# Remodelling a minibinder against an acetolactate synthase regulatory subunit

The target is the acetolactate synthase regulatory subunit from Sphingomonas.

Target sequence: MTNTDSRPARPGRSRTNPRPIKTPRGDLVLLEVAADDCPQVLLRVLGLVSRDGSIPVTIKASRIDAGIAIAIELDGASSVAGERIAARVAGTPTVREVRLAGRRIA

Starting minibinder: SIIDEIDELRDRLMEIGERFPTEDVEEYKSEADSVFDEWSRVIDRVKRLRESAGGSSSERLSDLLDKIEDIKEAYEALFEFQIEYYEEMAASQ

Co-folded model of the target and the binder:
């Protein structure tokens, strides 16, 4: 897979650089969320992820058209837990789209 | 229990985070730091329990420590990121 974005779609600053939280201990699962630019959305998503015992290793956020894109790499998520997390995130009012390991959940 | 205490601290962080954005960012940071200080004290208590435990109990406490330390670090990083991200948005106007 080549670089997915050679230039942001919007003028302005990009915040795509990851901020590592923890060194991974196992395989990572990528959770991708597109949401309204609600100031609390990052904390809400982390809260849902944390309650299922998954460990976020990196969190990336960037501005997209009228919203925010969030990418979280999770360590220790089982396939069942990942699906459950994605479904809970998709049920959040400010969330527009959720992908898990590249597959659209909602 | 230890898990219940961590869940309560998590809930308090979520309540604090629901008030963001705020005109008083320093008070916001201070409120979050108070919760993180309490979280550190729980970690210290679990470390002391591990020192007195043997065998499989000590191993389970080590696994618990890894988990609660990782979750704390994730919330610390996220609060810092949230503030930086939205302060930069405000400054750009």
């Amino acid at each position: 897979m080549t670089n997915t974005d050679s230039r942001p779609a919007r003028p302005g600053r990009s915040r795509t650089n990851p901020r590592p939280i923890k060194t991974p201990r196992g395989d990572l699962v990528l959770l991708e969320v597109a949401a309204d630019d609600c100031p609390q959305v990052l904390l809400r998503v982390l809260g849902l992820v944390s309650r299922d015992g998954s460990i976020p290793v990196t969190i990336k956020a960037s501005r997209i058209d009228a919203g925010i894109a969030i990418a979280i790499e999770l360590d220790g998520a089982s396939s069942v837990a990942g699906e459950r997390i994605a479904a809970r995130v998709a049920g959040t009012p400010t969330v527009r789209e959720v992908r898990l390991a590249g597959r659209r959940i909602a | 229990s230890i898990i219940d205490e961590i869940d309560e601290l998590r809930d308090r962080l979520m309540e604090i985070g629901e008030r963001f954005p705020t005109e008083d960012v320093e008070e916001y940071k201070s409120e979050a730091d108070s919760v993180f200080d309490e979280w550190s004290r729980v970690i210290d208590r679990v470390k002391r329990l591990r020192e007195s435990a043997g065998g499989s109990s000590s191993e389970r406490l080590s696994d618990l420590l890894d988990k609660i330390e990782d979750i704390k670090e994730a919330y610390e990083a996220l609060f810092e990121f949230q503030i930086e991200y939205y302060e930069e948005m405000a400054a750009s106007q």

Every structure and every effect on binding described here comes from a computer model's assessment of the interface, and none has been measured.

## 1. E18M, D66S and Y75W

The first mutant combines E18M in helix 1 with D66S and Y75W in helix 3, and is predicted to bind worse than its parent, the starting design. Two carboxylates go and an aromatic side chain grows. Neither protein can be placed reliably on the target, so no contact explains the loss.

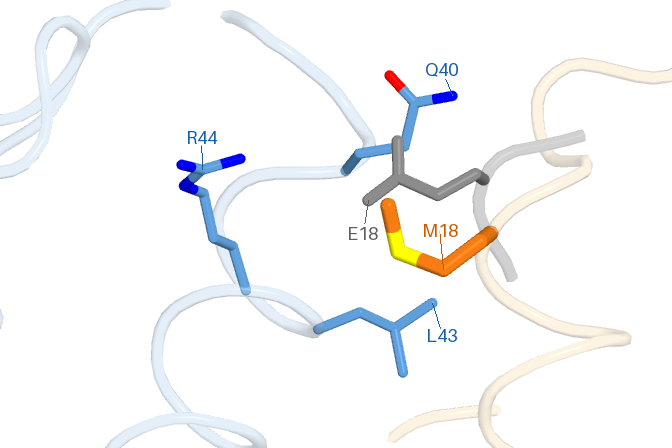
E18M near target Q40, L43 and R44, with the old side chain in gray, the new one in orange and the target's residues in blue. In every panel, a dashed line is a polar contact in that particular model; some don't hold up in repeat predictions, and the text doesn't count them.

## 2. R10F, E80I and Y85D

R10F in helix 1, with E80I and Y85D in helix 3, gives a predicted loss. Two charged side chains become hydrophobic, while an aromatic ring gives way to a short acid. The binding mode remains uncertain, and the three effects cannot be separated.

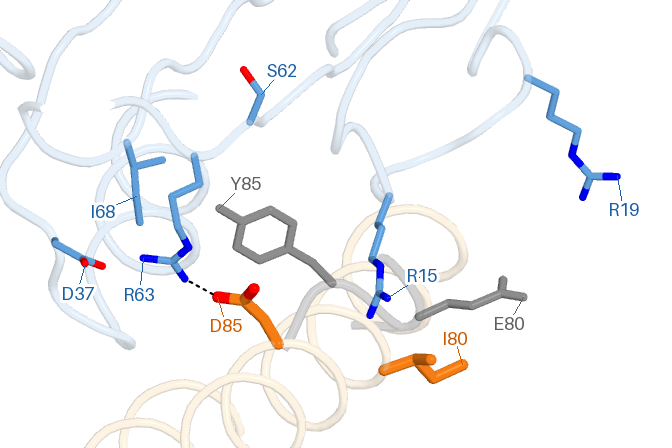
Y85D and E80I, shown with target residues including D37, S62, R63 and I68.

## 3. Y75W and Y85E

Pairing Y75W with Y85E is expected to hurt. One tyrosine of helix 3 gets a bulkier ring, and the other trades its ring for a negative charge. Both kinds of change have now appeared twice in unfavorable mutants, though never alone and never in a dependable complex.

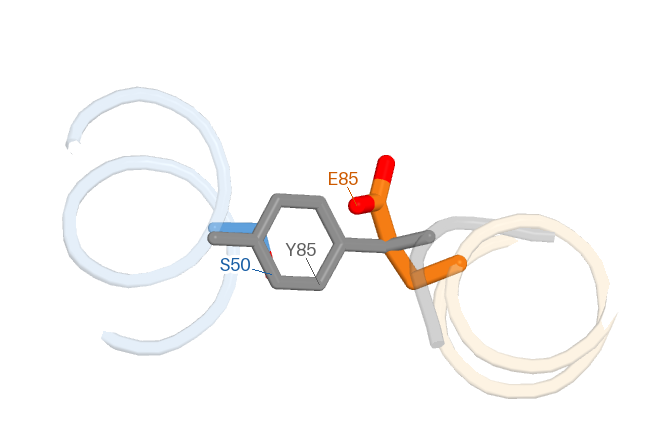
Y85E near target S50, with the two binders superimposed.

## 4. E80Y and Y86H

With E80Y and Y86H in helix 3, the design is predicted to bind worse. The first puts an aromatic ring where an acid stood, and the second makes an existing ring smaller and more polar. The model is too unsure of the docking to show which matters.

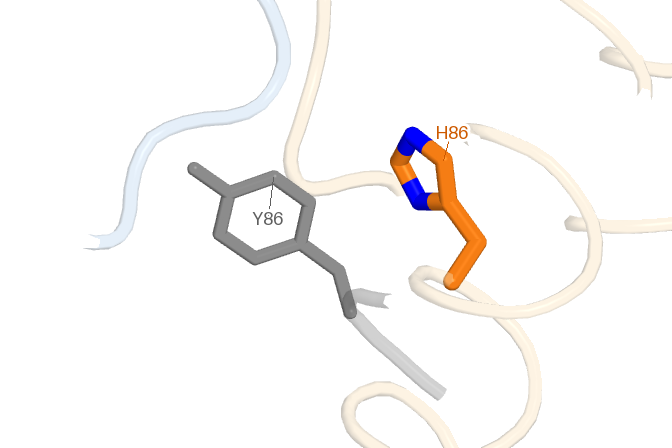
Y86H in the superimposed binders, with no target residue close enough to draw.

## 5. A74R

A74R alone is a predicted loss. A methyl group in helix 3 becomes a long, positively charged side chain. Either bulk or charge could be responsible, but there are no trustworthy contacts to decide between them.

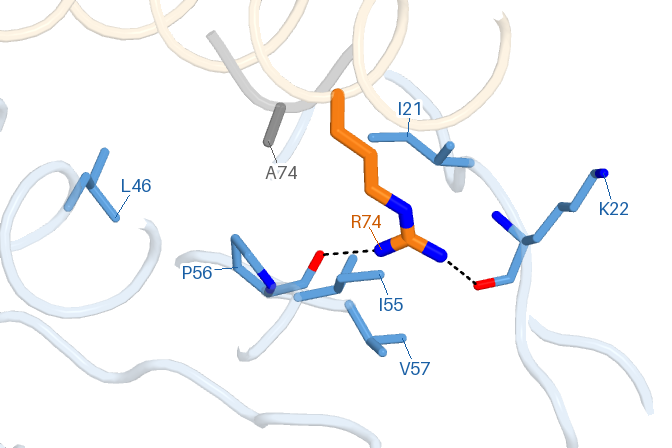
A74R among target I21, K22, L46, I55, P56 and V57.

## 6. A74N and E80Q

A74N together with E80Q leaves predicted binding about where it was, and the parent is kept. Both replacements put neutral amides on helix 3. Asparagine may be easier to accommodate at 74 than arginine, although E80Q could mask a cost and the binder's placement is still unresolved.

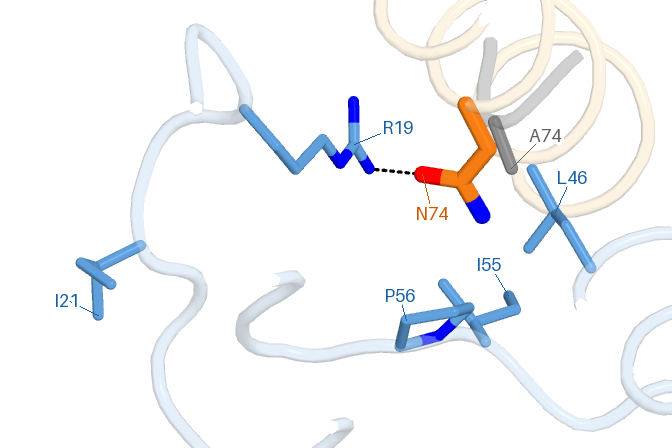
A74N with target R19, I21, L46, I55 and P56.

## 7. F79R

F79R makes little predicted difference and is not carried forward. Exchanging a hydrophobic ring in helix 3 for a cation is a drastic chemical change, but indifference to it says little while neither design has a defined binding site.

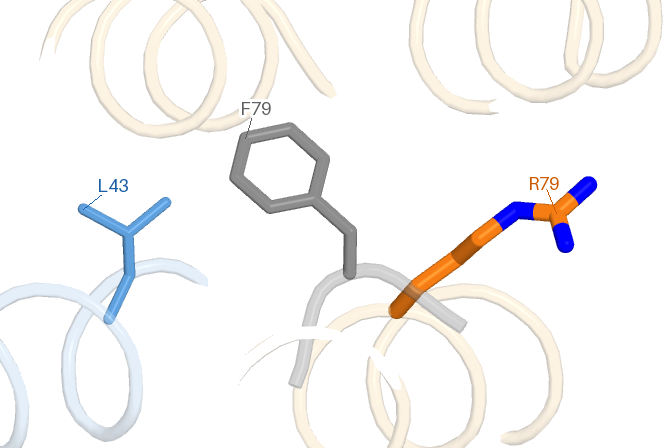
F79R beside target L43.

## 8. E88K

The charge reversal E88K, near the end of helix 3, is expected to hurt. Because it comes alone, it suggests that an acid suits this position better than a base. The docking is too uncertain to identify a partner on the target.

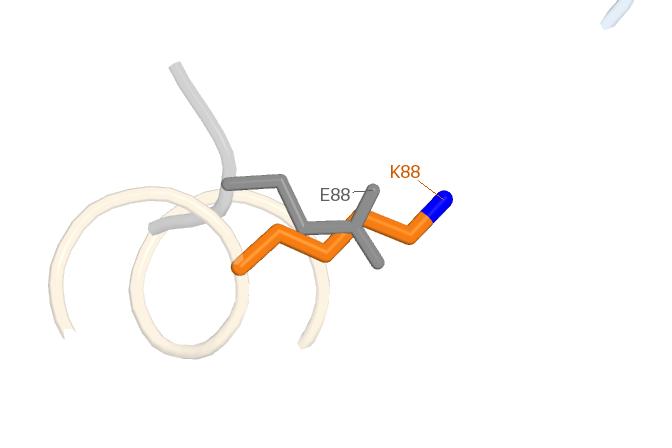
E88K in the superimposed binders, with no target residue within drawing range.

## 9. M89Y

M89Y is predicted to be roughly neutral. A flexible thioether late in helix 3 becomes a phenolic ring, and the binder still finds no convincing place on the target. The starting design remains the parent.

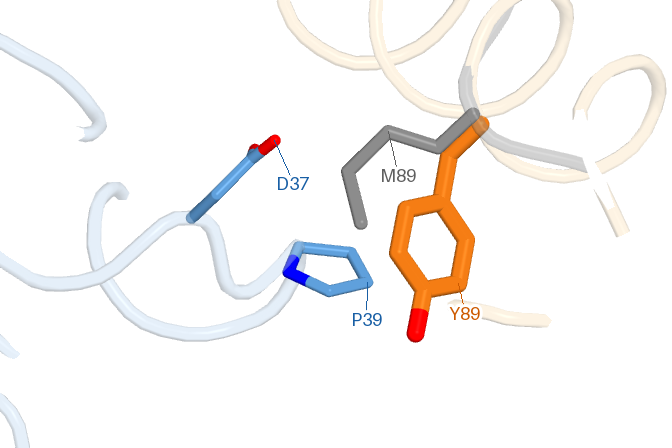
M89Y near target D37 and P39, with the binders overlaid.

## 10. I71R and F81Q

The mutant carrying I71R and F81Q is predicted to bind worse. Both replacements remove hydrophobic surface from helix 3, which could cost either packing within the binder or a potential binding face. Without a reliable complex, both explanations stay open.

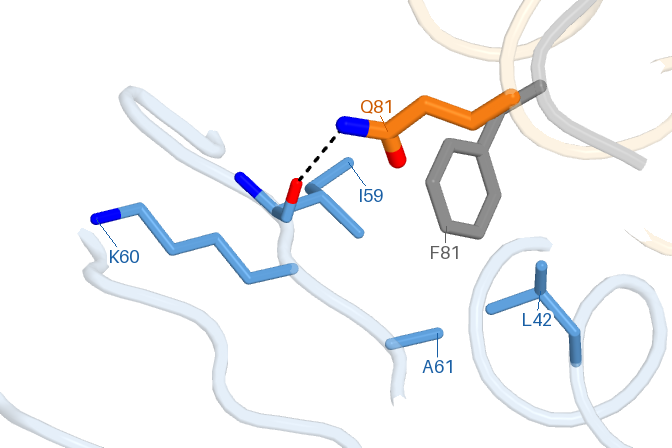
F81Q with target L42, I59, K60 and A61.

## 11. E8R and F20V

E8R with F20V brings a large predicted gain, and this mutant becomes the parent. For the first time the binder has a well-defined position on the target. Yet R8, in helix 1, makes no consistent contact with the target, and V20, in the following loop, only grazes target Q40. These contacts do not explain the gain. The effect may be indirect, through the binder's charge or its own packing, and cannot be assigned to either replacement.

The interface can now be read, and much of it lies along helix 3. Binder A74 and L78 meet a hydrophobic patch formed by target L42, L43, L46, P56 and I59. Binder F81 reaches from target L42 to the neighbouring strands, while binder Y85, Y86 and E88 engage the region around target P39 and R63.

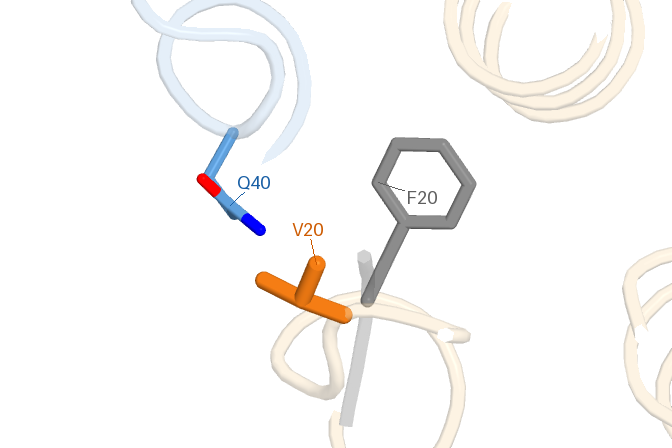
F20V near target Q40, with the binders overlaid.

## 12. G17Y, R50E and F81W

Combining G17Y, R50E and F81W produces a large predicted loss, and the defined binding mode disappears. In the parent, G17 in helix 1 lightly brushes target Q40 and L43, and R50 in helix 2 has no persistent target partner. Binder F81 nestles against target L42, A61, S62, R63 and I68.

Tryptophan may be too large for that site, and tyrosine may crowd a place where glycine needs almost no room. Either would be a plausible cause, and an indirect effect of the charge reversal cannot be excluded.

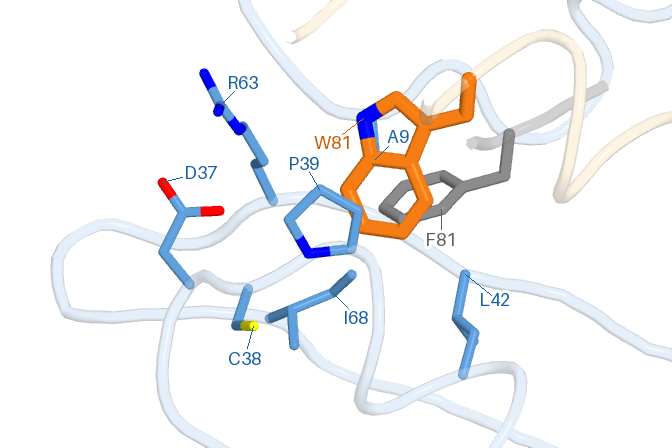
F81W with target residues including D37, P39, L42, R63 and I68.

## 13. Y86L

Y86L by itself is expected to hurt badly. The parent's tyrosine rests against target P39 and hydrogen-bonds to target Q40, whereas the leucine mutant no longer docks convincingly. Aromatic faces pair well with proline rings, and a branched aliphatic side chain imitates them poorly. Loss of the ring is therefore a likely cause, though this replacement removes the hydroxyl as well.

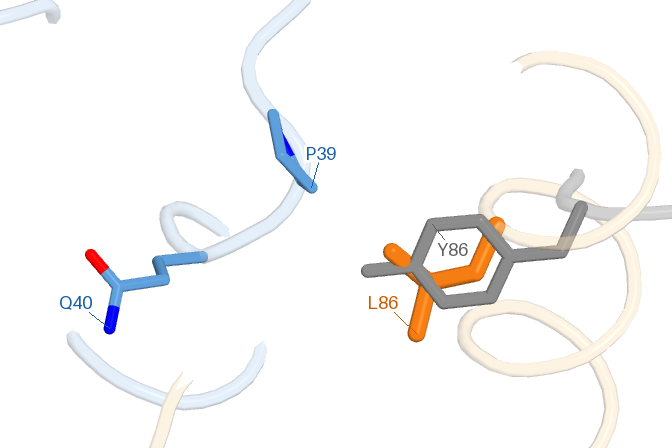
Y86L beside target P39 and Q40.

## 14. A74L and E88Q

A74L plus E88Q is predicted to bind worse, and the binder shifts on the target. Alanine 74 fits against target L46, P56 and I59, while leucine keeps L46 and I59 but loses P56. At binder position 88, a salt bridge to target R63 becomes a hydrogen bond from a neutral amide. Elsewhere, binder E18 comes into contact with target R44, and binder F81 loses touch with target S62.

The larger side chain may push helix 3 out of position, and the amide probably holds the arginine less firmly. Both readings agree with the earlier predicted losses for A74R and E88K, but this pair does not apportion the cost.

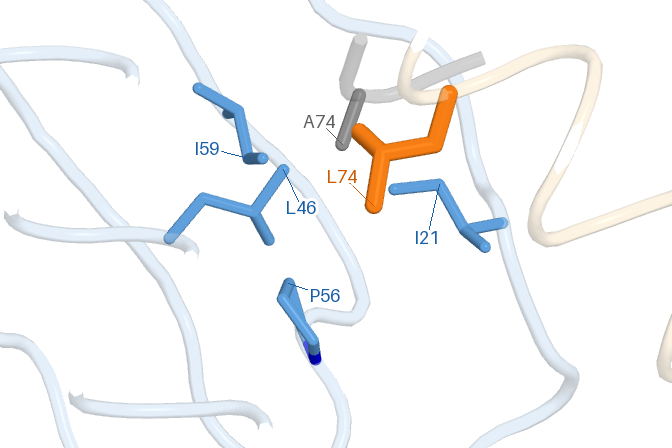
A74L among target I21, L46, P56 and I59.

## 15. Y85A and Y86K

Replacing the adjacent tyrosines through Y85A and Y86K is a large predicted loss, leaving no dependable complex. In the parent, Y85 lies against target D37, P39 and R63 and hydrogen-bonds to both the side chain and backbone of D37. Alanine can supply neither that surface nor the hydroxyl. Lysine at 86 removes the ring that covers target P39, along with the group that bonds to target Q40. Since Y86L alone is so damaging, the separate cost of Y85A is unknown.

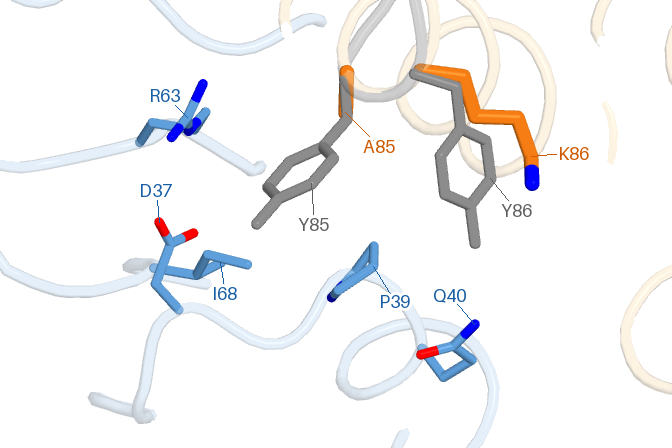
Y85A and Y86K with target D37, P39, Q40, R63 and I68, with the binders overlaid.

## 16. R19T, E69W and F81L

The mutant with R19T, E69W and F81L is predicted to bind far worse, and its placement becomes uncertain. The parent's loop residue R19 only skims target Q40, and E69 in helix 3 has similarly marginal contact with target K22. Binder F81 is much more engaged, so the simplest inference is that leucine cannot fill its site between target L42 and the strands. Glutamine, tryptophan and leucine at 81 all appear in unfavorable mutants, but always alongside other replacements.

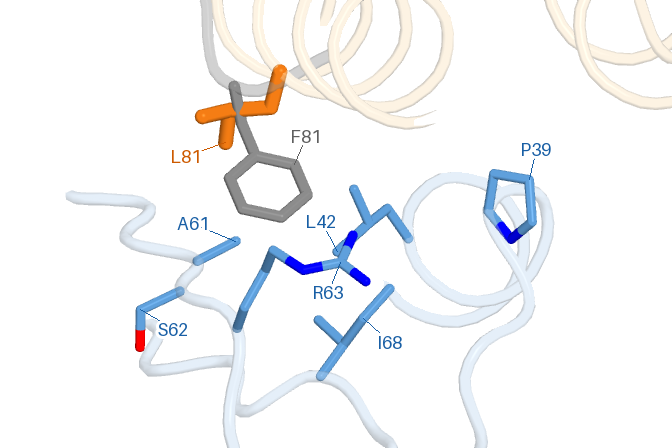
F81L with target P39, L42, A61, S62, R63 and I68.

## 17. L78V

L78V is expected to help greatly, and it joins E8R and F20V in the parent. Valine meets the same target residues as leucine, L42, L43 and L46, with one carbon fewer. The differences appear elsewhere: in helix 1, binder M14 gains contact with target G47, and binder E18 with target R44. The shorter side chain may let the binder settle more closely against the target helix, enough to outweigh valine's weaker preference for helices.

Binder Y86 also loses its hydrogen bond to target Q40. That bond therefore looks dispensable, which points to the ring as the important loss in Y86L.

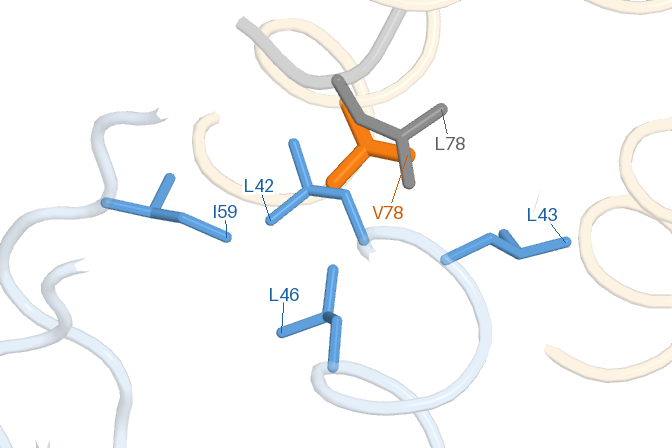
L78V against target L42, L43, L46 and I59.

## 18. D70S and E80R

D70S with E80R leaves predicted binding essentially unchanged, so neither is retained. The parent's D70 forms a salt bridge with target K22 and leans on target I55, while serine instead hydrogen-bonds to the backbone of target P56. One polar interaction may roughly pay for the other. Position 80, also in helix 3, has no lasting target contact as either glutamate or arginine, which fits the tolerance of a charge reversal here.

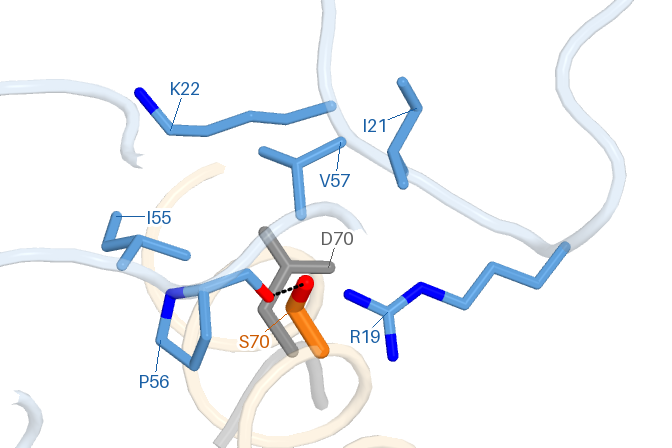
D70S with target R19, I21, K22, I55, P56 and V57.

## 19. R10E, Y86F and M89E

Together, R10E, Y86F and M89E give a predicted gain, and all three are kept. In helix 1, R10 hydrogen-bonds to the backbone of target S50, and E10 also finds a hydrogen bond with that serine. Binder F86 preserves the contact with target P39, again suggesting that the ring matters more than the hydroxyl. Binder M89 has no stable target partner, but E89 forms a salt bridge with target R63, alongside binder E88. Meanwhile, binder I71 gains contact with target P56, and binder M14 loses target G47.

The added salt bridge is an attractive explanation, and a more negative binder should suit a site bordered by arginines. Still, none of these replacements is tested alone.

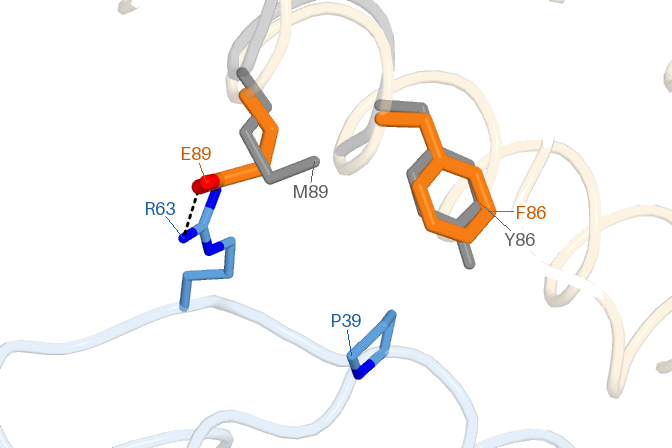
Y86F and M89E beside target P39 and R63, with the binders overlaid.

## What this target wants from a binder

The best design is mutant 19, which carries E8R, R10E, F20V, L78V, Y86F and M89E. It is predicted to bind far better than the starting design, with a confidently modelled interface.

Final sequence: SIIDEIDRLEDRLMEIGERVPTEDVEEYKSEADSVFDEWSRVIDRVKRLRESAGGSSSERLSDLLDKIEDIKEAYEAVFEFQIEYFEEEAASQ

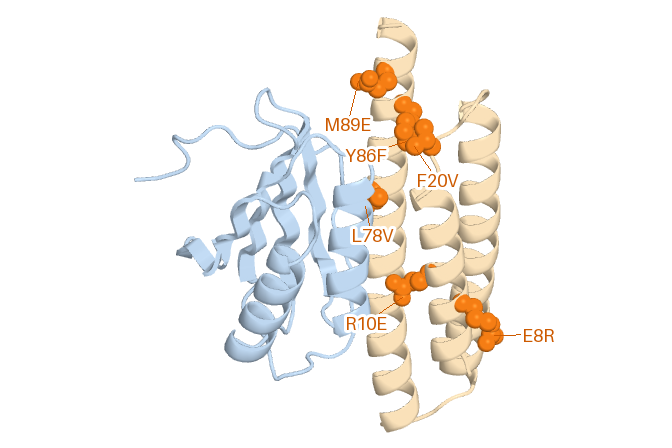
The final complex, with the target in pale blue, the binder in pale orange and side chains that differ from the start as orange spheres.

The predictions favor a helix that presents compact hydrophobic side chains to target L42, L43, L46 and P56. Valine at binder position 78 has the clearest support, and alanine at 74 appears preferable to arginine or leucine. Binder I71, Y75 and M14 complete this patch, with K67 and D70 lying against target I55.

Farther along helix 3, they favor aromatic rings: F81 between target L42 and the strands, Y85 hydrogen-bonding to target D37, and phenylalanine or tyrosine at 86 over target P39, which binder Q82 also touches. Around the edge, they favor acids facing the target's arginines, with binder D11 at R51, E18 at R44, and E88 and E89 at R63. Binder E10 adds a hydrogen bond to target S50. R8 and V20 are worth keeping as a pair, although their predicted benefit has no clear explanation in the contacts.

The predictions argue most directly against leucine at 86, arginine at 74 and lysine at 88. Evidence from combined replacements also discourages changing F81, removing the ring at 85 or putting a bulky side chain at 17.